A lysine on one helix of the target, a DUF190 domain-containing protein from Fusobacteriota, lay where the two chains of an antibody Fv met, in contact with both. All structures and effects described here were predicted by a model, and none was tested experimentally.

Target sequence: MELKGDYKELRVLFDGSLEEIILDTLKDSDVIKYAIIPKLKVSWQKGIKHLNTHVWPGEDEVLLVIVEKKRCYELVENFSKLKESLDYNITFDISVRALEYINI

Starting design: VH: QVQLVQSGAEVKKPGASVKVSCKASGYTFTSYDINWVRQATGQGLEWMGWMNPNNGFTGYAQKFQGRVTMTRNTSISTAYMELSSLRSEDTAVYYCARFNFRRIGGLSYFDVVWGQGTTVTVSS VL: QSVLTQPPSVSAAPGQKVTISCSGSSSRFRYYAFYWYQQLPGTAPKLLIYSNNQRSSGIPDRFSGSKSGTSATLGITGLQTGDEADYYCGTADFSGTYREVFGGGTKLTVL

Predicted starting complex, target first:
Amino acid sequence: MELKGDYKELRVLFDGSLEEIILDTLKDSDVIKYAIIPKLKVSWQKGIKHLNTHVWPGEDEVLLVIVEKKRCYELVENFSKLKESLDYNITFDISVRALEYINI
Amino acid sequence: QVQLVQSGAEVKKPGASVKVSCKASGYTFTSYDINWVRQATGQGLEWMGWMNPNNGFTGYAQKFQGRVTMTRNTSISTAYMELSSLRSEDTAVYYCARFNFRRIGGLSYFDVVWGQGTTVTVSS
Amino acid sequence: QSVLTQPPSVSAAPGQKVTISCSGSSSRFRYYAFYWYQQLPGTAPKLLIYSNNQRSSGIPDRFSGSKSGTSATLGITGLQTGDEADYYCGTADFSGTYREVFGGGTKLTVL
């Protein structure tokens, strides 16, 4: 049987300093299949802060997760709460894509 | 304006349950989380959990996991908190609160509206 | 126990200045904005400070806030007898899931 159910791609672009918290959230949500794209070069709008040195403008990362729709929106809720609790304007962008085809 | 009105005081015996209501007015009920916080006499504030009225999702403090249920009825803009297996230590004032987190032009903003509180007394 | 530590009480004379500390027990608190509530006897808490140092609507400028690392400070100048209340700090404690935490509270006495 090919895959049944409605799956989503959750994508979170975040400041690399948040990696531990992001991974803890996934563990608590029993998400064991994910990927992180590290060390992105970025250019953002004025006022976004990074834990930056003169070497690089920032070390943003992207989390990629493919999960069932209900689990995806539970993660979105949890990550949204985290984002709203943060001290100041830091990279934390959450998006969800519908998938036309998956084989996982 | 924005207002949260809670149900009246309750007196319960140990082992019973209590369900406190929190009726919202003056805003779009489904757009903001409702948090529940309690305070025993002479004690500090204790966060119990949050509930998203739009989708019914909740997050409970570990201390209350298994005993608390937070729900809503969106047709009457009312949130509920039910605490079961009551003990004397659960005697407290229970508050609902609407948390409003916003980001405007990259700036973070927070405000909160509190209900008036509901006294729950657990005595044998 | 609370993961946010506040002194149990502070006191000062009318017209003077007082500070109230709030110390987080974990390095995670460096990520989060702190807020402060005033609670007068028999009333619900009232938001004073959000985002570490922003005054809520209607709060006089003699109330101020700051954050350093995992610790926050509430400052009150020009103390008035009406400032006698309990003061609570608050912030997130996100360890895998979102939670709100409060300090144990500080009773301010104006002598």
């Amino acid at each position: 049987m090919e895959l049944k159910g409605d799956y989503k791609e959750l994508r979170v672009l975040f400041d690399g300093s948040l990696e531990e918290i992001i991974l803890d959230t996934l563990k608590d949500s029993d998400v064991i299949k994910y990927a992180i794209i590290p060390k992105l070069k970025v250019s953002w709008q004025k006022g976004i802060k990074h834990l930056n040195t003169h070497v690089w403008p920032g070390e943003d990362e992207v989390l990629l997760v493919i999960v069932e729709k209900k689990r995806c929106y539970e993660l979105v809720e949890n990550f949204s709460k985290l984002k709203e609790s943060l001290d100041y304007n830091i990279t934390f962008d959450i998006s969800v894509r519908a998938l036309e085809y998956i084989n996982i | 304006q924005v207002q949260l009105v809670q149900s009246g005081a309750e007196v319960k015996k140990p082992g019973a349950s209590v369900k406190v209501s929190c009726k919202a007015s003056g805003y779009t009920f489904t757009s903001y989380d409702i948090n529940w916080v309690r305070q025993a006499t002479g004690q500090g504030l204790e966060w119990m959990g949050w509930m998203n009225p739009n989708n019914g999702f909740t997050g409970y403090a570990q201390k209350f996991q298994g005993r608390v249920t937070m729900t809503r009825n969106t047709s009457i803009s009312t949130a509920y908190m039910e605490l079961s297996s009551l003990r004397s230590e659960d005697t407290a004032v229970y508050y609902c609160a609407r948390f409003n987190f916003r980001r405007i032009g990259g700036l973070s903003y927070f405000d909160v509206v509190w209900g008036q509180g509901t006294t729950v007394t657990v005595s044998s | 126990q609370s993961v946010l530590t506040q002194p149990p009480s502070v006191s000062a004379a009318p017209g003077q200045k007082v500070t109230i500390s709030c110390s987080g027990s974990s390095s995670r608190f460096r990520y989060y904005a702190f807020y402060w509530y005033q609670q007068l006897p028999g009333t619900a808490p009232k938001l004073l400070i959000y985002s570490n140092n922003q005054r809520s609507s209607g709060i006089p400028d003699r109330f101020s806030g700051s954050k350093s690392g995992t610790s926050a400070t509430l400052g009150i100048t020009g103390l008035q007898t009406g400032d006698e209340a309990d003061y609570y700090c608050g912030t997130a404690d996100f360890s895998g899931t979102y939670r709100e935490v409060f300090g144990g509270g500080t009773k301010l006495t104006v002598l």

Numbering runs sequentially along each chain. Binder residues are marked VH or VL, and unmarked residues belong to the target.

That lysine, Lys81, formed a salt bridge with VH Asp33 and lay against VH Trp50 and VL Tyr98. Nearby, CDR-H2 covered Tyr73, Glu74 and Glu77, while VL Phe94 rested among Ile21, Thr25, Asn78 and Leu82. The backbone of CDR-L1 paired with that of Ser85 and Asp87.

## Trial 1

With the starting design as the baseline, VL R30K, Y31V and G96Y together lowered predicted affinity. VL Tyr31 had leaned on Ile21 and hydrogen-bonded to the backbones of Ser17 and Asp87, whereas VL Arg30 and VL Gly96 had only grazed the target. The variant could not be placed reliably, so no contacts were available to apportion the loss. The starting design was kept.

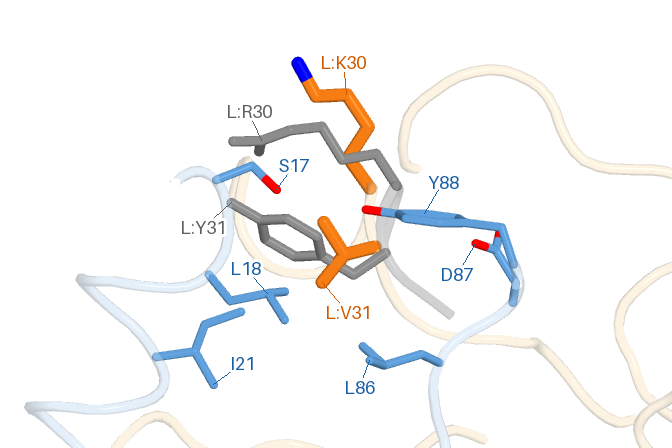
VL Y31V and R30K, with old side chains in gray, new ones in orange, and target residues including Ser17, Ile21 and Asp87 in blue. The close-ups each come from a single predicted structure, whose polar contacts are dashed; the text counts only contacts that most of the models share.

## Trial 2

When VL Y98W was introduced into the starting design, modelled binding improved. The tryptophan lay against Lys81 as the tyrosine had, and its larger ring may have covered more of the lysine's hydrocarbon stem. Elsewhere, VL Tyr32 reached Leu82 and VL Ala33 drew away from Asp87. The change was carried forward.

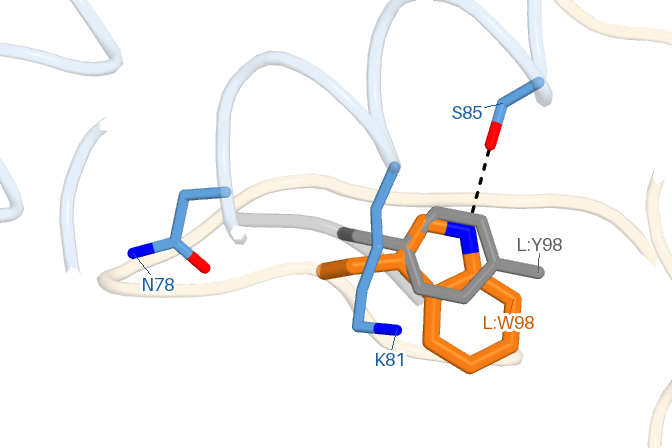
VL Y98W with Asn78, Lys81 and Ser85.

## Trial 3

The thing to know about VL G96L was that it weakened the predicted interaction relative to the best design so far. The glycine's backbone had hydrogen-bonded to Asp28, and with leucine no dependable arrangement emerged. A branched, nonpolar side chain may have been hard to accommodate beside that carboxylate. Glycine stayed.

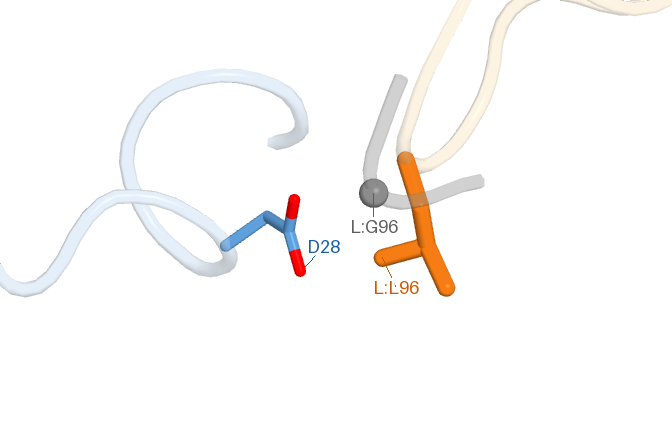
VL G96L with Asp28.

## Trial 4

Once VH F101R was combined with VL F94A and G96H, binding was expected to stay about level with the best design so far. VH Arg101 kept the contact with Glu84 and added Ser85. VL Ala94 gave up the phenylalanine's hold on Leu82, which VL Trp98 now touched. VL His96 retained the backbone bond to Asp28 and added a side-chain bond to it. Gains and losses may have cancelled, and none of the changes was kept.

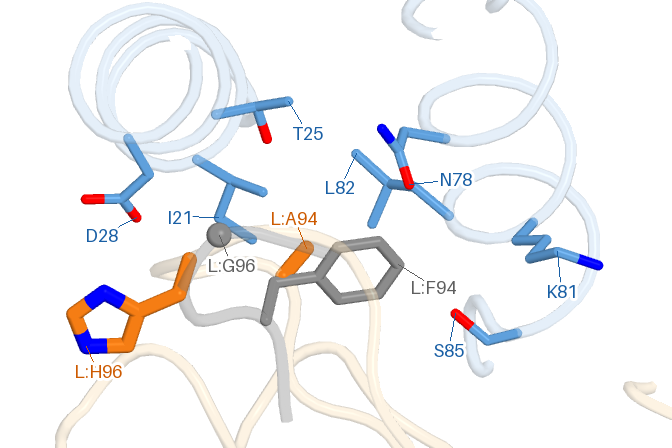
VL F94A and G96H with Ile21, Thr25, Asp28 and Leu82.

## Trial 5

Note: VH D33H with VL R30H and G96K was expected to weaken the complex. VH His33 hydrogen-bonded to Glu77, removing a close pairing of like charges, but met Lys81 without the former salt bridge. VL Lys96 lost the backbone bond to Asp28, and VL His30 was as peripheral as the arginine. Either lost interaction could have mattered, despite a new salt bridge from VL Arg28 to Asp28. The variant was dropped.

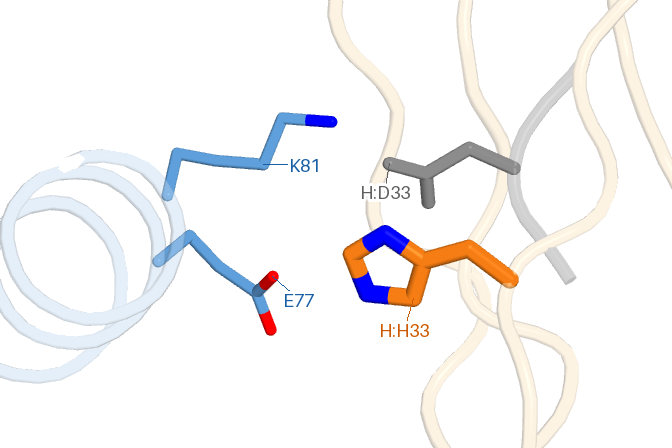
VH D33H with Glu77 and Lys81.

## Trial 6

With the best design so far as the baseline, VH F101R plus VL R28Y and Y32L raised predicted affinity. VL Tyr28 exchanged a salt bridge to Asp24 for a hydrogen bond and spread its ring across Glu20, Ile21 and Asp24. VL Leu32 held Ser85 and Leu86 but released Leu82, while VH Arg101 added Ser85 to the existing Glu84 contact.

Broader coverage of the helix around Ile21, which VL Phe94 also regained, was a plausible cause, although no change was isolated. All three were carried forward.

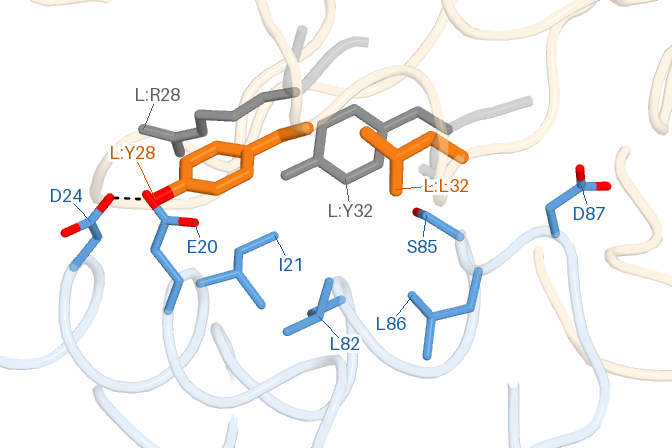
VL Y32L and R28Y with Glu20, Ile21, Asp24, Ser85 and Leu86.

## Trial 7

When VL G96L was introduced into this updated design, computed binding weakened. The glycine's backbone bond, now directed to Thr25, disappeared, and leucine only skimmed Asp24 and Asp28. VL Trp98 also lost its backbone bond to Asn78, suggesting that leucine unsettled the neighbouring stretch of CDR-L3. The change was discarded.

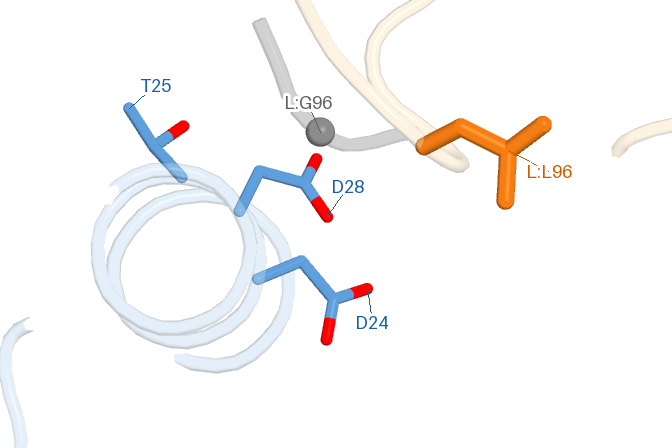
VL G96L with Asp24, Thr25 and Asp28.

## Trial 8

The main point about VH R103V with VL G96V and T97S was that the set weakened the modelled interaction. VH Arg103 had engaged Glu84 and reached the backbones of Leu86 and Tyr88, bonds that a short, nonpolar valine side chain could not supply. VL Val96 lost the bond to Thr25. New hydrogen bonds from VL Ser97 to Asp28 and VH Ser108 to Leu86 apparently did not compensate, and the set was not kept.

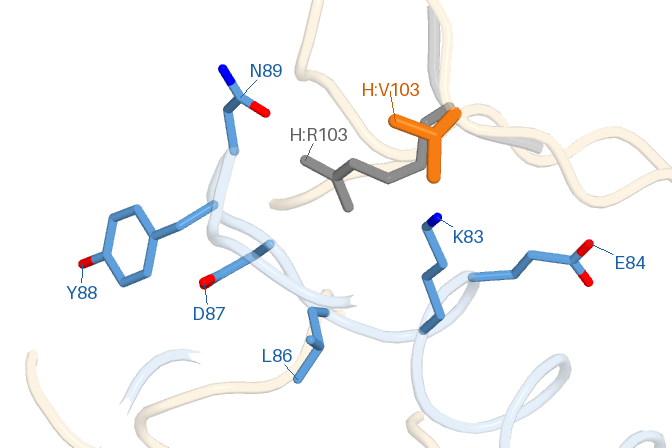
VH R103V with Lys83, Glu84, Leu86 and Tyr88.

## Trial 9

Once VH G106N was joined by VL Y31L and W98Y, binding was expected to increase over the best design so far. VH Asn106 hydrogen-bonded to the backbone of Asn89, which glycine had scarcely reached. VL Leu31 left Ser17 and Leu18 for Tyr88 while preserving the backbone pairing with Asp87. VL Tyr98 kept Asn78 and Lys81 but lost the tryptophan's bond to Ser85.

Closer engagement of the target loop may have helped, though this trial could not separate the changes. All three were carried forward.

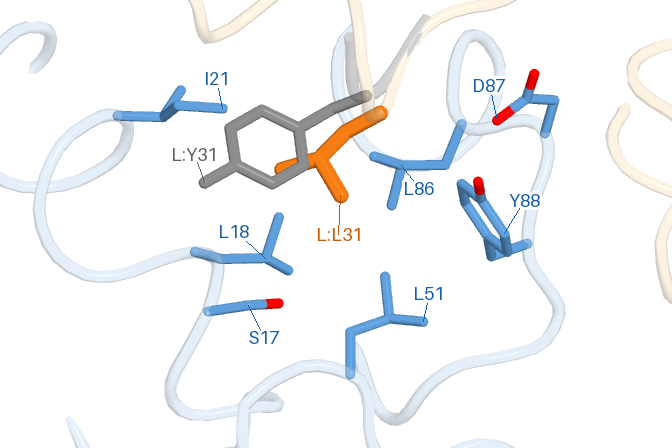
VL Y31L with Ser17, Leu18, Asp87 and Tyr88.

## Trial 10

Note: VH R101F with VL F94D and G96T was expected to weaken the complex severely. VL Phe94 had nestled among Ile21, Lys81, Leu82 and Ser85, VL Gly96 had bonded to Thr25, and VH Arg101 had lain along Glu84 and Ser85. The variant had no trustworthy binding geometry. A carboxylate in a largely nonpolar hollow would be costly, but its share of the loss remained conjecture. Nothing was kept.

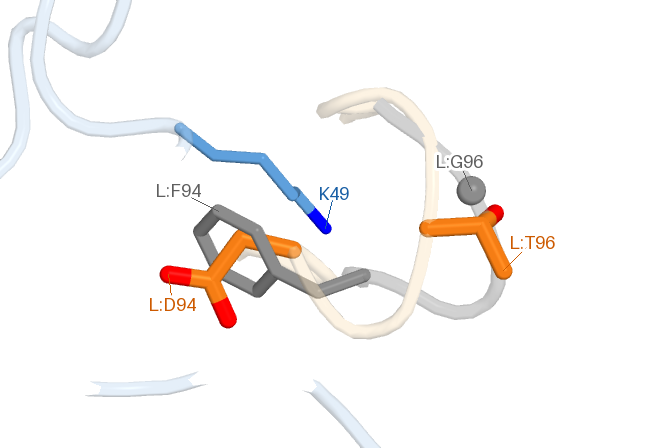
VL F94D and G96T, with the old binder laid onto the new pose and target Lys49 drawn.

## Trial 11

Against the best design so far, VL Y28N, R30M and L32I kept predicted affinity near baseline. VL Asn28 lost Glu20 but preserved the contact with Ile21 and the hydrogen bond to Asp24, perhaps the more useful parts of the tyrosine's role. VL Ile32 kept Ser85 and traded Leu86 for Ile21. VL Met30 remained at the fringe, like the arginine. The changes were not adopted.

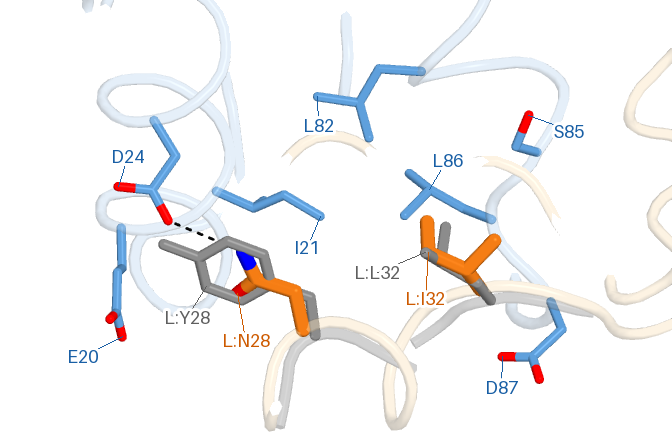
VL Y28N and L32I with Glu20, Ile21, Asp24, Ser85 and Leu86.

## Trial 12

When VH N106G was introduced alone, modelled binding was essentially unchanged. The bond to the Asn89 backbone vanished, and VH Arg103 gave up a backbone bond to Glu84 and its contact with Leu86 while settling against Lys83. The asparagine therefore seemed to contribute little, which pointed to the VL changes as the likelier source of the gain in trial 9. The best design so far retained VH Asn106.

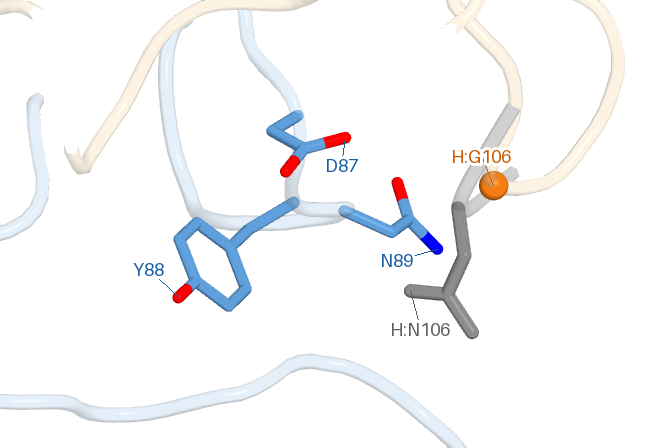
VH N106G with Asp87, Tyr88 and Asn89.

## Trial 13

The thing to know about VH N55D and R103Y with VL T97L was that together they weakened the predicted interaction. VH Asp55 replaced a hydrogen bond to Glu77 with a neighbouring negative charge. VH Tyr103 bonded to the backbones of Lys83 and Leu86 but lost the arginine's bonds to Glu84, Tyr88 and Ile90. VL Leu97 still touched Asp28 and Asn78, without the threonine's hydrogen bonds to Asp28. Each change had a plausible cost, and all were dropped.

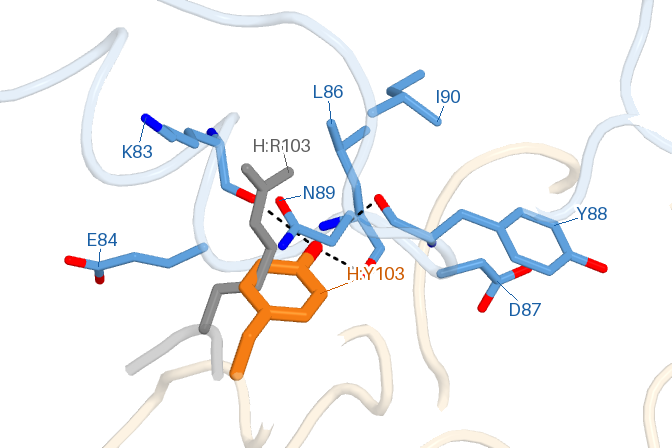
VH R103Y with Lys83, Glu84, Leu86, Tyr88, Asn89 and Ile90.

## Trial 14

Once VH N55A, R101Q and G105Y were made, binding was expected to fall below the best design so far. VH Ala55 lost the bond to Glu77, and VH Gln101 only brushed Glu84, where arginine had covered both it and Ser85. VH Tyr105 found no lasting partner, replacing a glycine at the edge of Tyr88 and Asn89. Bonds from VH Arg103 to Tyr88 and VH Asn106 to Asn89 also disappeared, suggesting that CDR-H3 had loosened. The variant was set aside.

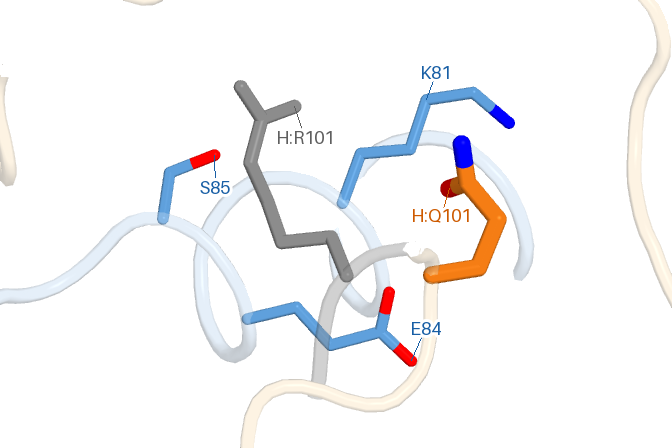
VH R101Q with Lys81, Glu84 and Ser85.

## Trial 15

Note: VL F94Y was expected to weaken the complex. The ring still met Ile21 and Leu82 and now hydrogen-bonded to the backbones of Asn78, Lys81 and Leu82, but its close fit against Lys81 and Ser85 was lost. Burying a hydroxyl beside a helix, whose backbone is largely bonded already, may have cost more than it returned. Phenylalanine stayed.

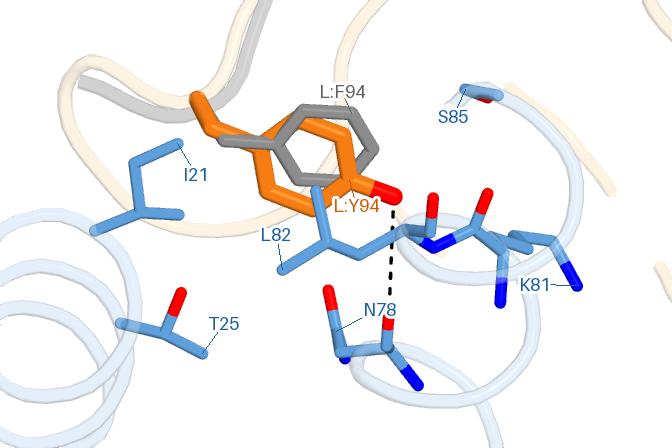
VL F94Y with Ile21, Asn78, Lys81, Leu82 and Ser85.

## Trial 16

With the best design so far as the baseline, VL L32V left predicted affinity about the same. The shorter valine kept Ser85 but no longer reached Leu86, so that contact appeared dispensable. Leucine was retained.

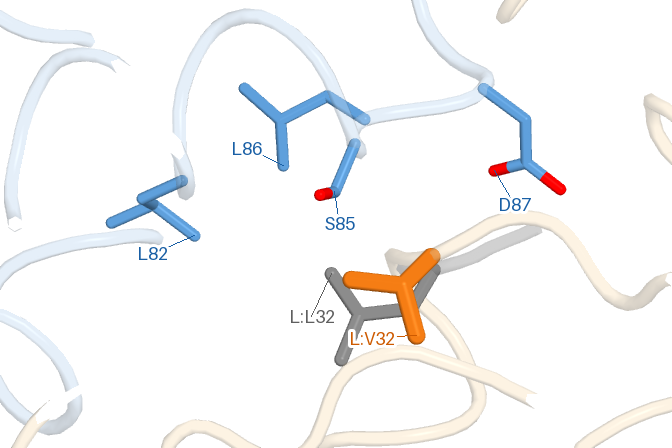
VL L32V with Leu82, Ser85, Leu86 and Asp87.

## Trial 17

When VH R101K was introduced with VL Y28R and L32F, computed binding was essentially unchanged. VH Lys101 hydrogen-bonded to Ser85 in place of the arginine's contacts with Glu84 and Ser85. VL Arg28 kept none of the tyrosine's hold on Glu20, Ile21 and Asp24, whereas VL Phe32 added Leu82 to Ser85 and Leu86. That addition, with new contacts from VH Arg103 to Asn89, may have offset the losses. The changes were not adopted.

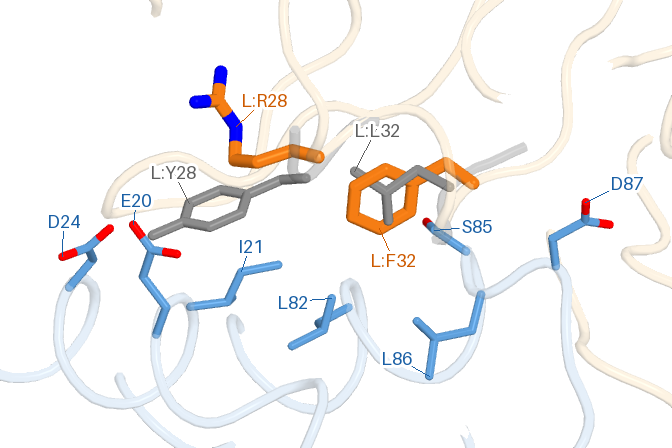
VL L32F and Y28R with Glu20, Ile21, Asp24, Leu82, Ser85 and Leu86.

## The best design overall

The design from trial 9 ranked highest: VH: QVQLVQSGAEVKKPGASVKVSCKASGYTFTSYDINWVRQATGQGLEWMGWMNPNNGFTGYAQKFQGRVTMTRNTSISTAYMELSSLRSEDTAVYYCARFNRRRIGNLSYFDVVWGQGTTVTVSS VL: QSVLTQPPSVSAAPGQKVTISCSGSSSYFRLLAFYWYQQLPGTAPKLLIYSNNQRSSGIPDRFSGSKSGTSATLGITGLQTGDEADYYCGTADFSGTYREVFGGGTKLTVL

It differed from the start by VH F101R and G106N and VL R28Y, Y31L and Y32L, with VL position 98 back at tyrosine. Its predicted binding was far better than that of the start, and confidence in the modelled interface was moderate.

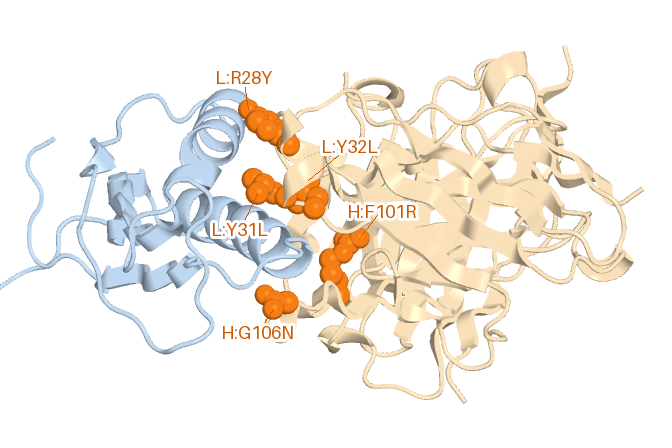
The whole final complex, with the target in pale blue, the binder in pale orange and side chains that differ from the start as orange spheres.

## What the predictions favored

Around Glu77 and Lys81, the predictions favored aromatic cover from VH Trp50, VH Phe57 and a tyrosine or tryptophan at VL 98. VH Asp33 supplied the countercharge for Lys81, and the neutral amides of VH Asn52 and VH Asn55 bonded to Glu77. Between Ile21 and Leu82, the unsubstituted ring of VL Phe94 was preferred to tyrosine. Beside it, the favored designs had VL Gly96, a hydrogen-bonding VL Thr97, and a VL 28 side chain that could touch Ile21 while bonding to Asp24.

From Glu84 to Ile90, the models favored long, basic side chains at VH 101 and VH 103, with arginine at the latter reaching the target backbone. VL Leu31 and VL Ala33 provided backbone pairing, and VL Asn52 and VL Lys67, neither of them varied, held Asp87. VL 32 accepted several nonpolar side chains, and VH 106 did about as well with glycine as with asparagine.

The clearest things to avoid were leucine at VL 96 and tyrosine at VL 94, each unfavorable alone. Every variant that replaced VL Gly96 fared worse, except one in which histidine bonded to Asp28 alongside two other changes. Combined changes also argued, less directly, against acidic residues at VL 94 or VH 55, and against giving up VH Asp33 or VH Arg103.